# Designing a nanobody against a DUF402 domain protein

The surface this nanobody covers belongs to a DUF402 domain-containing protein from an Anaerolineales bacterium. It takes in several arginines, a loop bearing a tryptophan, and a helical stretch with two histidines. The binder's first two recognition loops, CDR1 and CDR2, meet the tryptophan, while its acidic CDR3 runs among the arginines and along the helix.

Target sequence: MRPRATAQSWRIKPMPAQTHALLIAGTYSSQEMQQIALGFIPVDQQDRWFLYFADGWLHVHRSWTGTCIFQLQLTPAEDGGFQTETLIVNRDPAEYRMTDDEYNVALVSYLIDHLLLNRFAELPLPGKMSDADAARHRQHVMGSKPGGSIRLNIVNGQ

Starting nanobody: QVQLQESGGGLVQPGGSLRLSCAASGSTFLIPMMGWYRQAPGKQRELVAAINRDGITNYADSVKGRFTISRDNAKNTVYLQMNSLKPEDTAVYYCTADDDAEDLDYWGQGTQVTVSS

Backbone model:
């Protein structure tokens, strides 16, 4: 079992005052929530994210800068699982300029599935991209190492 | 749009040294993370070294103790001092920049480093 991340496990910056909040629908089983609550502590220099869960919120940070990109509220459901409620997105343009709600929901869902639940998920793209730009986007999100089950030769041909 | 210009590559004998430079232009903000990747023929790209704007560094195990990354924030420029070069360091070295505010990483065109006796 991987070590549980806390706010002290990695460097972090606070979410700035400029934010956008939206409600999202989603559920996680109690077994999934056990994994989500562990978060993700960067191990490899290619790891681009640090995630920790505290006080009902999943905090999602870029690992190299500590910039807080997302905060996702997860609350207990009657069936013993958890449900998503509020997603808070960084809207300080000096820190994060992706304003597409569909992309941001897909990205936080991808990070949970890929990093916390260790299962296949498709990396979202922020619109139409050439193969070269998609590779640069993958590098931006996940680093140069293949990020788990998306190890397809779609963008690198080797 | 961020543009990256590498310089400093070349041919060097084993045990020699090279210093790579990469200047970034086109950003209104100090770039949060800059670094160097390398790719040898037939191999995947690998991280060599990275440095954030506060001066925190990381190195690949294969270069630790031999390579030093540094940056000059006033010039938005990153440097890679490469000492004790080995034939296995032969690769194209790419400067990269990652800005959390963007949706993709930026890459330079690459500079060849060849270590040969």
């Amino acid at each position: 079992m991987r070590p549980r991340a806390t706010a002290q496990s990695w460097r972090i910056k606070p979410m700035p005052a400029q934010t956008h909040a939206l409600l999202i629908a989603g559920t996680y089983s109690s077994q999934e929530m056990q994994q989500i609550a562990l978060g993700f502590i960067p191990v490899d220099q290619q790891d681009r994210w640090f995630l920790y869960f505290a006080d009902g919120w999943l905090h999602v940070h870029r690992s190299w800068t500590g910039t807080c990109i997302f905060q996702l509220q997860l609350t207990p459901a009657e069936d013993g699982g958890f449900q998503t409620e509020t997603l808070i997105v960084n809207r300080d343009p000096a820190e994060y300029r992706m304003t597409d709600d569909e992309y941001n929901v897909a990205l936080v869902s991808y990070l949970i599935d890929h990093l916390l639940l260790n299962r296949f998920a498709e990396l979202p793209l922020p619109g139409k991209m050439s193969d070269a730009d998609a590779a640069r986007h993958r590098q931006h999100v996940m680093g140069s190492k293949p990020g788990g089950s998306i190890r397809l030769n779609i963008v690198n041909g080797q | 749009q961020v543009q990256l210009q590498e310089s400093g590559g070349g041919l060097v004998q084993p045990g020699g040294s090279l210093r790579l430079s990469c200047a970034a232009s086109g950003s209104t903000f100090l770039i949060p993370m800059m670094g160097w990747y390398r790719q040898a023929p037939g191999k995947q790209r690998e991280l060599v070294a990275a440095i954030n704007r506060d001066g925190i560094t990381n190195y690949a195990d294969s270069v630790k103790g031999r390579f030093t990354i540094s940056r000059d924030n006033a010039k938005n420029t990153v440097y890679l001092q490469m000492n004790s070069l080995k034939p296995e360091d032969t690769a194209v070295y790419y400067c990269t920049a990652d800005d959390d505010a963007e949706d993709l990483d930026y890459w330079g065109q690459g500079t060849q480093v060849t270590v040969s006796s």

Residues are numbered sequentially along each chain, not by an antibody scheme. Every structure and outcome here is a computer prediction, and none has been tested experimentally. Each design is built from, and compared with, the best one so far, called the template.

## Design 1: Tyr59Asn

Would Tyr59Asn, in CDR2, be a step backward?

Result: No, the prediction is more like standing still, and the template stays.

Neither tyrosine nor asparagine makes a lasting contact with the target here, which probably explains why the ring is dispensable.

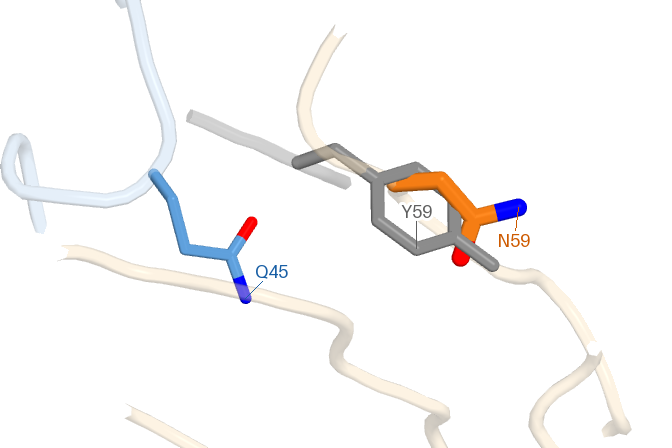
Tyr59Asn near target Gln45, with the old side chain gray, the new one orange and target residues blue. The close-ups each come from a single predicted structure, whose polar contacts are dashed; the text counts only contacts that most of the models share.

## Design 2: Met33Val

Does Met33Val, in CDR1, make a better or a worse binder?

Result: A better binder, as modelled. Val33 enters the template.

Both residues rest against target Trp64. Compact valine may supply that hydrophobic contact with less flexibility to give up than methionine, though no new contact accounts for the gain.

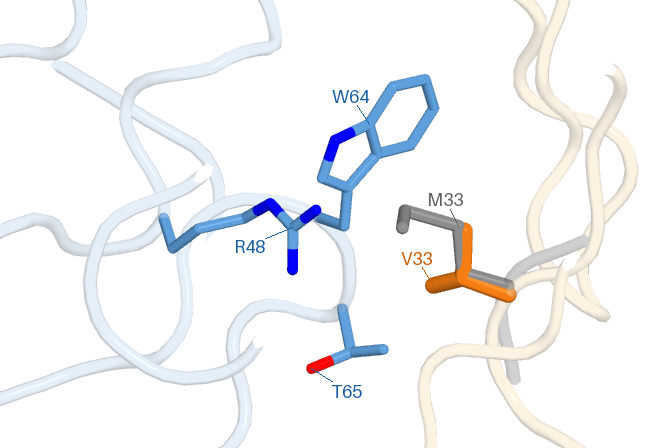
Met33Val beside target Arg48, Trp64 and Thr65.

## Design 3: Asp103Gln

Does Asp103Gln, in CDR3, improve affinity?

Result: Yes, predicted affinity improves, and Gln103 is carried forward.

Aspartate lies against target Met98 and Pro126, with a backbone hydrogen bond to His137. Glutamine instead reaches target Tyr96 and His140, and binder Tyr106 gains contact with target Arg136. A longer, uncharged side chain plausibly suits these aromatic neighbors better.

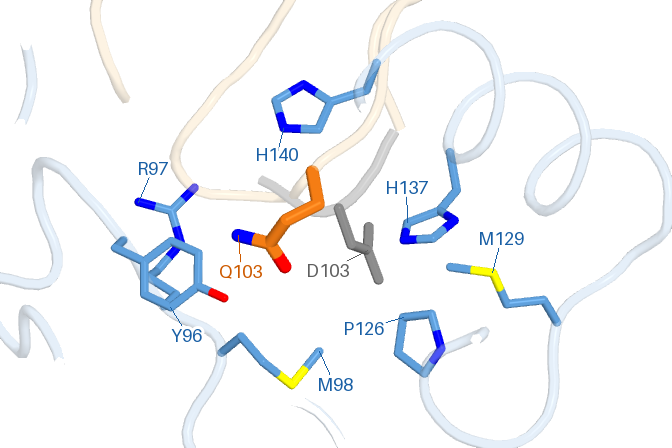
Asp103Gln among target Tyr96, Met98, Pro126, His137 and His140.

## Design 4: Gln103Pro

Should Gln103Pro be avoided?

Result: Yes, predicted binding drops, so Gln103 stays.

Proline leaves target Tyr96 and His140 for the partners aspartate had: Met98, Pro126 and His137. That two short residues behave alike suggests reach matters here.

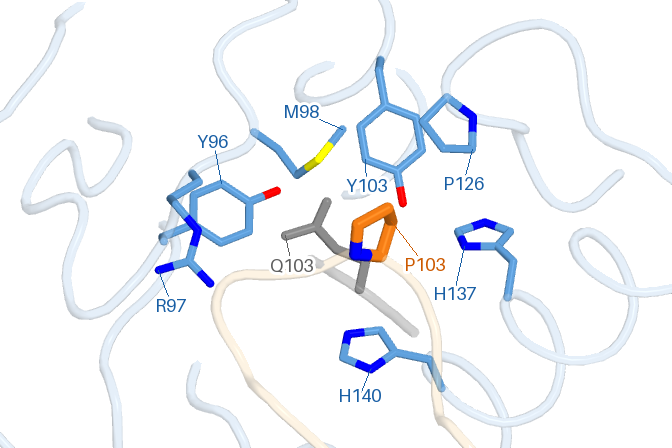
Gln103Pro with target Tyr96, Met98, Pro126, His137 and His140.

## Design 5: Tyr106Asn

Would Tyr106Asn, at the end of CDR3, set the binder back?

Result: Yes, modelled binding worsens sharply. Tyr106 stays.

Tyrosine lies against target Arg136, whereas asparagine hydrogen-bonds to it. Binder Gln103 also loses target Tyr96. A broad ring against arginine may be worth more than a hydrogen bond that competes with water.

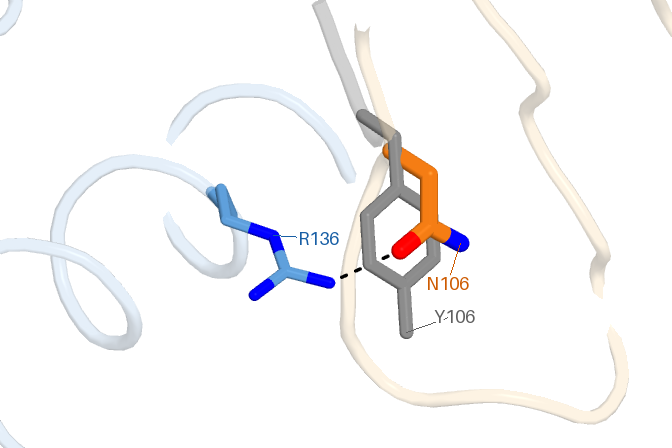
Tyr106Asn beside target Arg136.

## Design 6: Leu104Ile

Is the binder better or worse with Leu104Ile in CDR3?

Result: Worse, by prediction. Leu104 stays.

Both isomers touch Asp133, Arg136 and His137 on the target helix, but binder Tyr106 loses target Arg136. Branching closer to the backbone may disturb how this stretch sits.

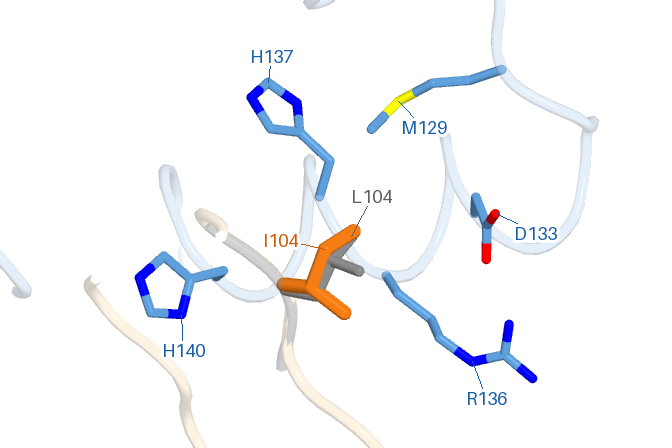
Leu104Ile with target Asp133, Arg136 and His137.

## Design 7: Leu104Pro

Does Leu104Pro raise affinity for the target?

Result: No, predicted affinity drops steeply, and the template stands.

The binder cannot be placed reliably, so proline's contacts are unknown. Its ring restricts the backbone and lacks leucine's reach, either of which could spoil the fit against the target helix.

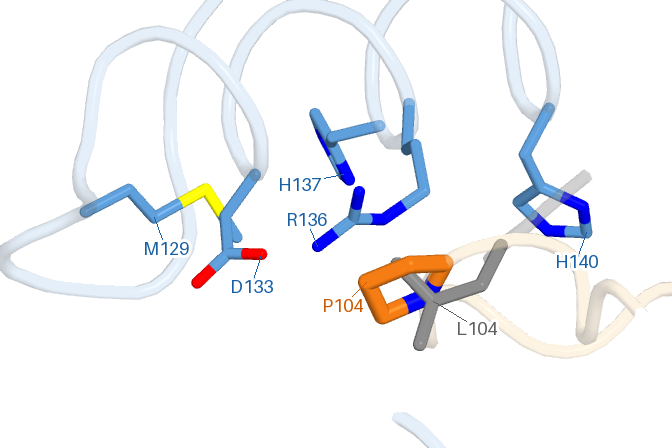
Leu104Pro with target Asp133, Arg136 and His137.

## Design 8: Glu102Tyr/Leu104Phe

Should the CDR3 pair Glu102Tyr/Leu104Phe be avoided?

Result: Yes, computed binding falls a long way. Neither is kept.

Tyr102 still touches target Arg97 but replaces glutamate's salt bridge with a hydrogen bond, and binder Asp99 loses its bridge to the same arginine. Phe104 keeps leucine's partners and adds target Met129. Lost charge pairing is a plausible cause, but the two mutations cannot be separated.

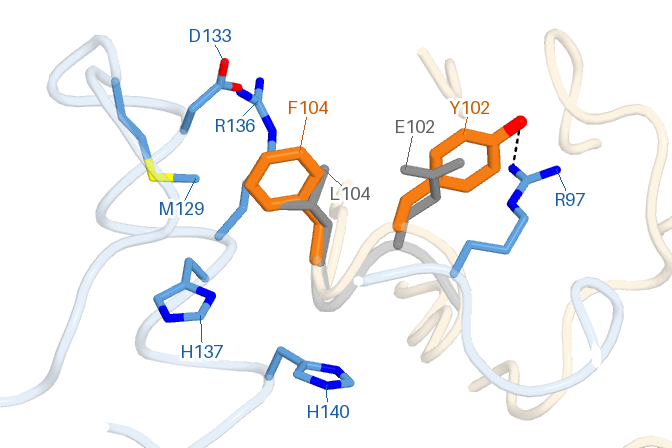
Glu102Tyr/Leu104Phe with target Arg97, Met129, Asp133, Arg136 and His137.

## Design 9: Val33Ile

Would Val33Ile be a step backward?

Result: Yes, predicted binding worsens. Val33 stays.

Isoleucine keeps target Trp64 and also touches Thr65. Since valine outperforms both methionine and isoleucine, this spot seems to prefer a small side chain over extra contact.

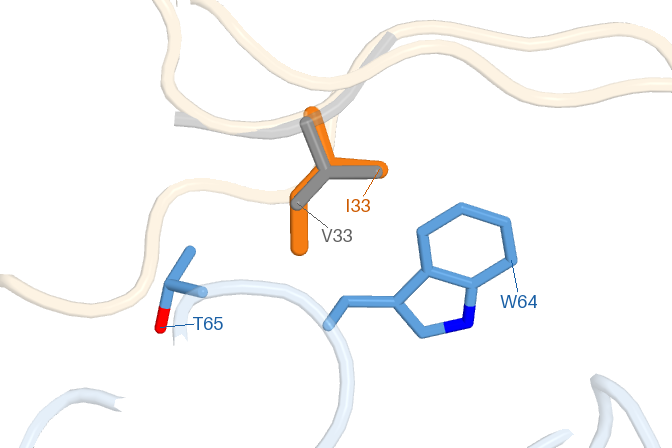
Val33Ile beside target Trp64 and Thr65.

## Design 10: Val33His/Gln103Trp

Does Val33His/Gln103Trp give a better or a worse binder?

Result: A far worse one, as modelled. The template is unchanged.

His33 still meets target Trp64. Trp103 reaches a largely hydrophobic target pocket that includes Trp49, Tyr96, Met98, Leu107 and Val141, and hydrogen-bonds to target Tyr103. Meanwhile, binder Asp54 loses its salt bridge to target Lys13, and binder Asn58 leaves target Gln45 and Trp64. Either larger residue might be pushing CDR2 out of place.

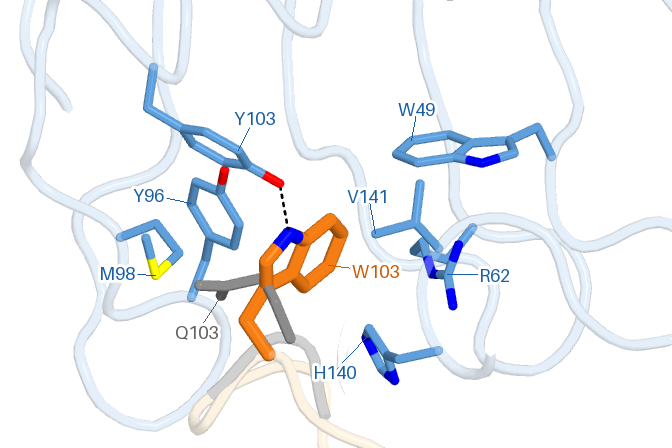
Gln103Trp among target Trp49, Arg62, Tyr96, Met98, Tyr103, His140 and Val141.

## Design 11: Ala101Trp

Does Ala101Trp, in the middle of CDR3, improve affinity?

Result: No, expected affinity falls sharply. Ala101 stays.

Alanine's backbone hydrogen-bonds to the backbones of target Glu95 and Arg97. Tryptophan touches Arg97 but loses these bonds, and binder Asp100 loses contacts with target Arg62, Thr65 and His140. The large ring probably keeps the two backbones apart.

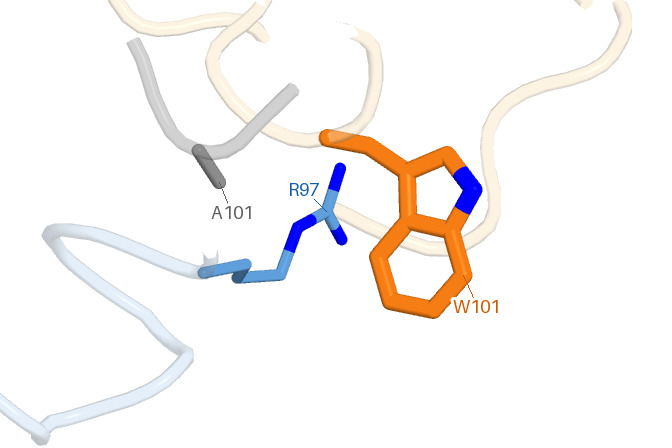
Ala101Trp near target Arg97, with the old binder laid onto the new pose.

## Design 12: Asp99Ser/Gln103Thr

Is Asp99Ser/Gln103Thr, in CDR3, a pair to avoid?

Result: Yes, predicted binding drops heavily. Neither is kept.

Ser99 gives up the salt bridge to target Arg97 and only grazes His140. Thr103 trades target Tyr96 and His140 for Met98 and a backbone bond to His137, much like the other short residues there. Both changes could contribute.

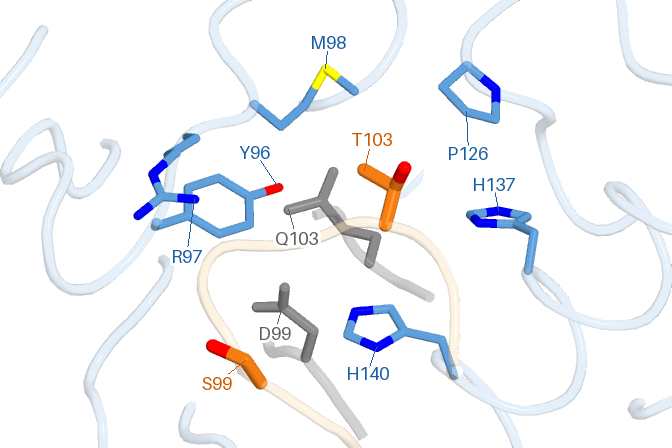
Asp99Ser/Gln103Thr with target Tyr96, Arg97, Met98, His137 and His140.

## Design 13: Asp99Arg

Would Asp99Arg set the binder back?

Result: Yes, modelled binding worsens greatly. Asp99 stays.

Arginine hydrogen-bonds to the backbone of target Ala94, but puts a positive charge beside target Arg97, where aspartate formed a salt bridge. The binder shifts, and its Asp98 loses the bridge to target Arg48. Repulsion is a likely trigger.

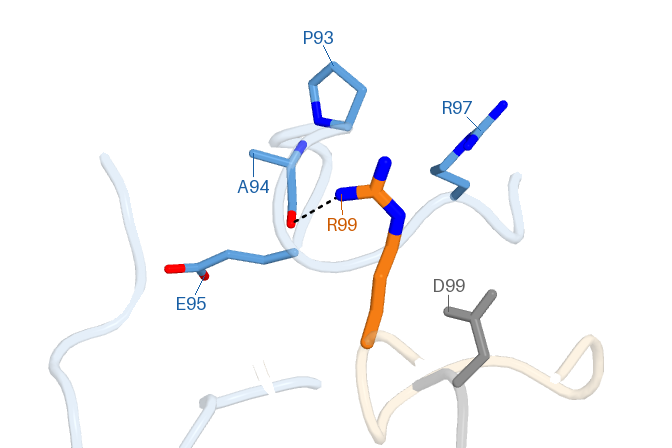
Asp99Arg beside target Pro93, Ala94, Glu95 and Arg97.

## Design 14: Asp54Asn/Leu104Ile

Is the binder better or worse with Asp54Asn/Leu104Ile?

Result: Far worse, by prediction, and the template stands.

In CDR2, neutral Asn54 loses the salt bridge to target Lys13, while binder Asn52 and Asn58 lose their hold on target Trp64. Ile104 keeps leucine's partners. Leu104Ile alone costs less in Design 6, suggesting that removing the charge at 54 adds to the harm.

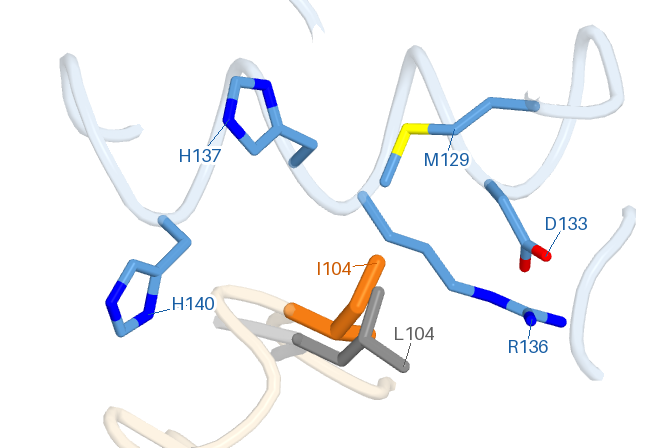
Leu104Ile with target Met129, Asp133, Arg136, His137 and His140.

## Design 15: Asp100Glu/Asp105Leu

Does Asp100Glu/Asp105Leu, in CDR3, improve affinity?

Result: Yes, predicted affinity improves. Both mutations enter the template.

Glu100 loses aspartate's salt bridge to target Arg62 but still lies against it, adding contact with Thr65 and a hydrogen bond to Thr67. Leu105 gives up the bridge to target Arg48 while keeping the backbone bond to Arg136 and contact with Gln139 and His140. Binder Trp107 gains a hydrogen bond to target Gln139.

Glutamate's reach may help, as may placing leucine against the helix instead of a charge that must shed water. Neither mutation is tested alone, so neither can take the credit.

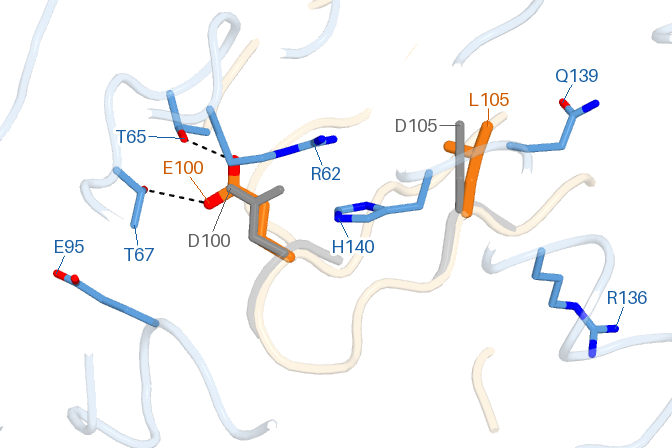
Asp100Glu/Asp105Leu with target Arg62, Thr65, Thr67, Arg136, Gln139 and His140.

## Design 16: Leu105His

Should Leu105His be avoided?

Result: Not necessarily; it is predicted to be neutral. Leu105 stays.

Histidine keeps the backbone bond to target Arg136 and rests on Gln139 and His140, as leucine does. These contacts apparently do not require a strictly hydrophobic side chain.

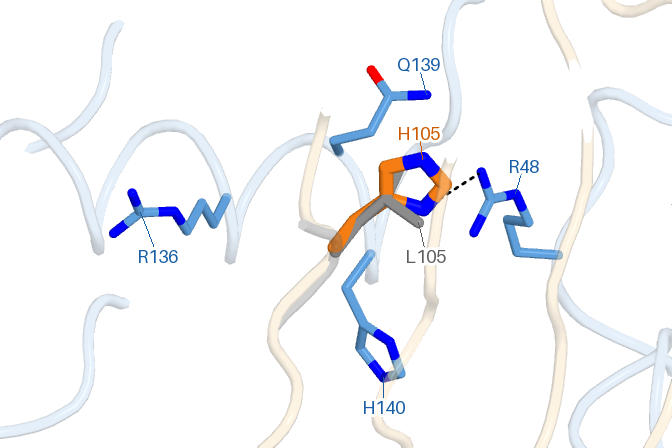
Leu105His with target Arg48, Arg136, Gln139 and His140.

## Design 17: Gln103His

Would Gln103His be a step backward?

Result: Yes, computed binding worsens. Gln103 stays.

In this template, glutamine touches target Tyr96, Met98 and His140 and hydrogen-bonds to target Tyr103. Histidine adds contact with target Trp49 and Leu107, and hydrogen-bonds to Tyr96 and His140 instead. A flexible amide may fit this pocket more comfortably than a rigid ring.

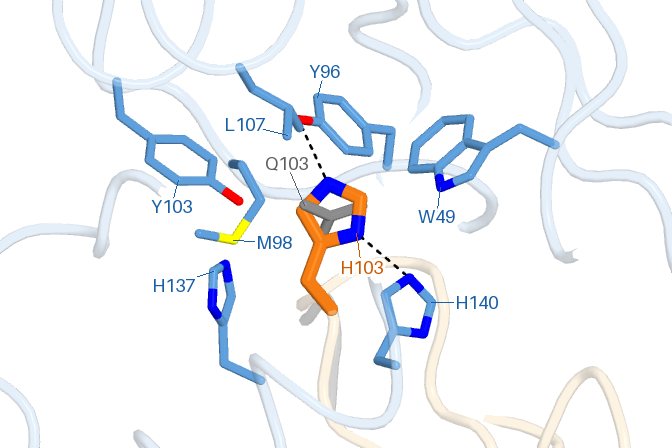
Gln103His among target Trp49, Tyr96, Met98, Tyr103, Leu107 and His140.

## Design 18: Phe29Gln

Does Phe29Gln, in CDR1, make a better or a worse binder?

Result: Neither; predicted binding is comparable, and Phe29 stays.

Phenylalanine lies against target Ala94 and Arg97, whereas glutamine hydrogen-bonds to Arg97. The new bond may offset the lost packing, even though binder Gln103 also loses target Met98 and Tyr103.

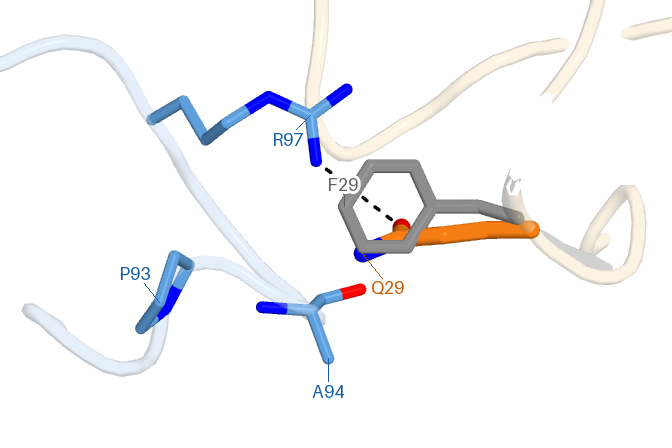
Phe29Gln beside target Pro93, Ala94 and Arg97.

## What this target wants from a binder

The best design overall is Design 15, carrying Met33Val/Asp100Glu/Asp103Gln/Asp105Leu. It is predicted to bind far better than the starting nanobody, and its interface is modelled with confidence.

Final sequence: QVQLQESGGGLVQPGGSLRLSCAASGSTFLIPVMGWYRQAPGKQRELVAAINRDGITNYADSVKGRFTISRDNAKNTVYLQMNSLKPEDTAVYYCTADDEAEQLLYWGQGTQVTVSS

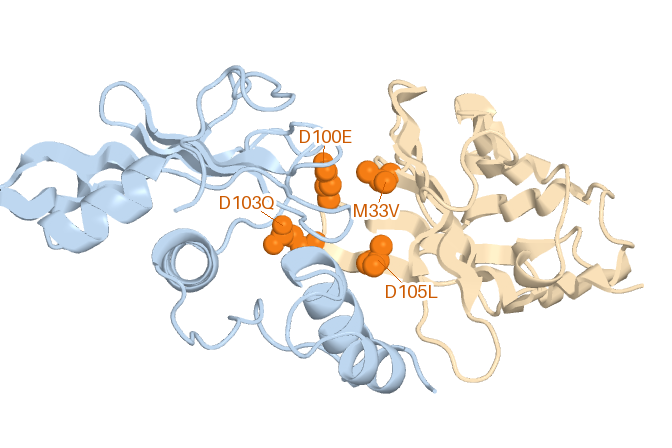
The final complex, with the target pale blue, the binder pale orange and side chains that differ from the start as orange spheres.

The predictions favor an interface carried mainly by CDR3, with acids paired to specific target charges: binder Asp98 with target Arg48 and Arg62, binder Asp99 and Glu102 with target Arg97, and, in CDR2, Asp54 with target Lys13. Not every salt bridge is needed, since binder Glu100 and Leu105 are favored together despite giving some up.

For shape, they favor a binder with compact valine at 33 against target Trp64, small alanine at 101 for backbone pairing, and long, neutral glutamine at 103 in the aromatic pocket. Along the target helix they favor leucine at 104, leucine or histidine at 105, and tyrosine at 106. Binder positions 29 and 59 tolerate the polar replacements tried.

The predictions argue against reversing the charge at 99, adding bulk at 33 or 101, putting short or ring-shaped residues at 103, replacing Leu104, or removing the ring at 106. Neutralizing 54, 99 or 102 also looks risky, though each is tried only alongside another mutation. On this surface, fit appears to matter more than added contact.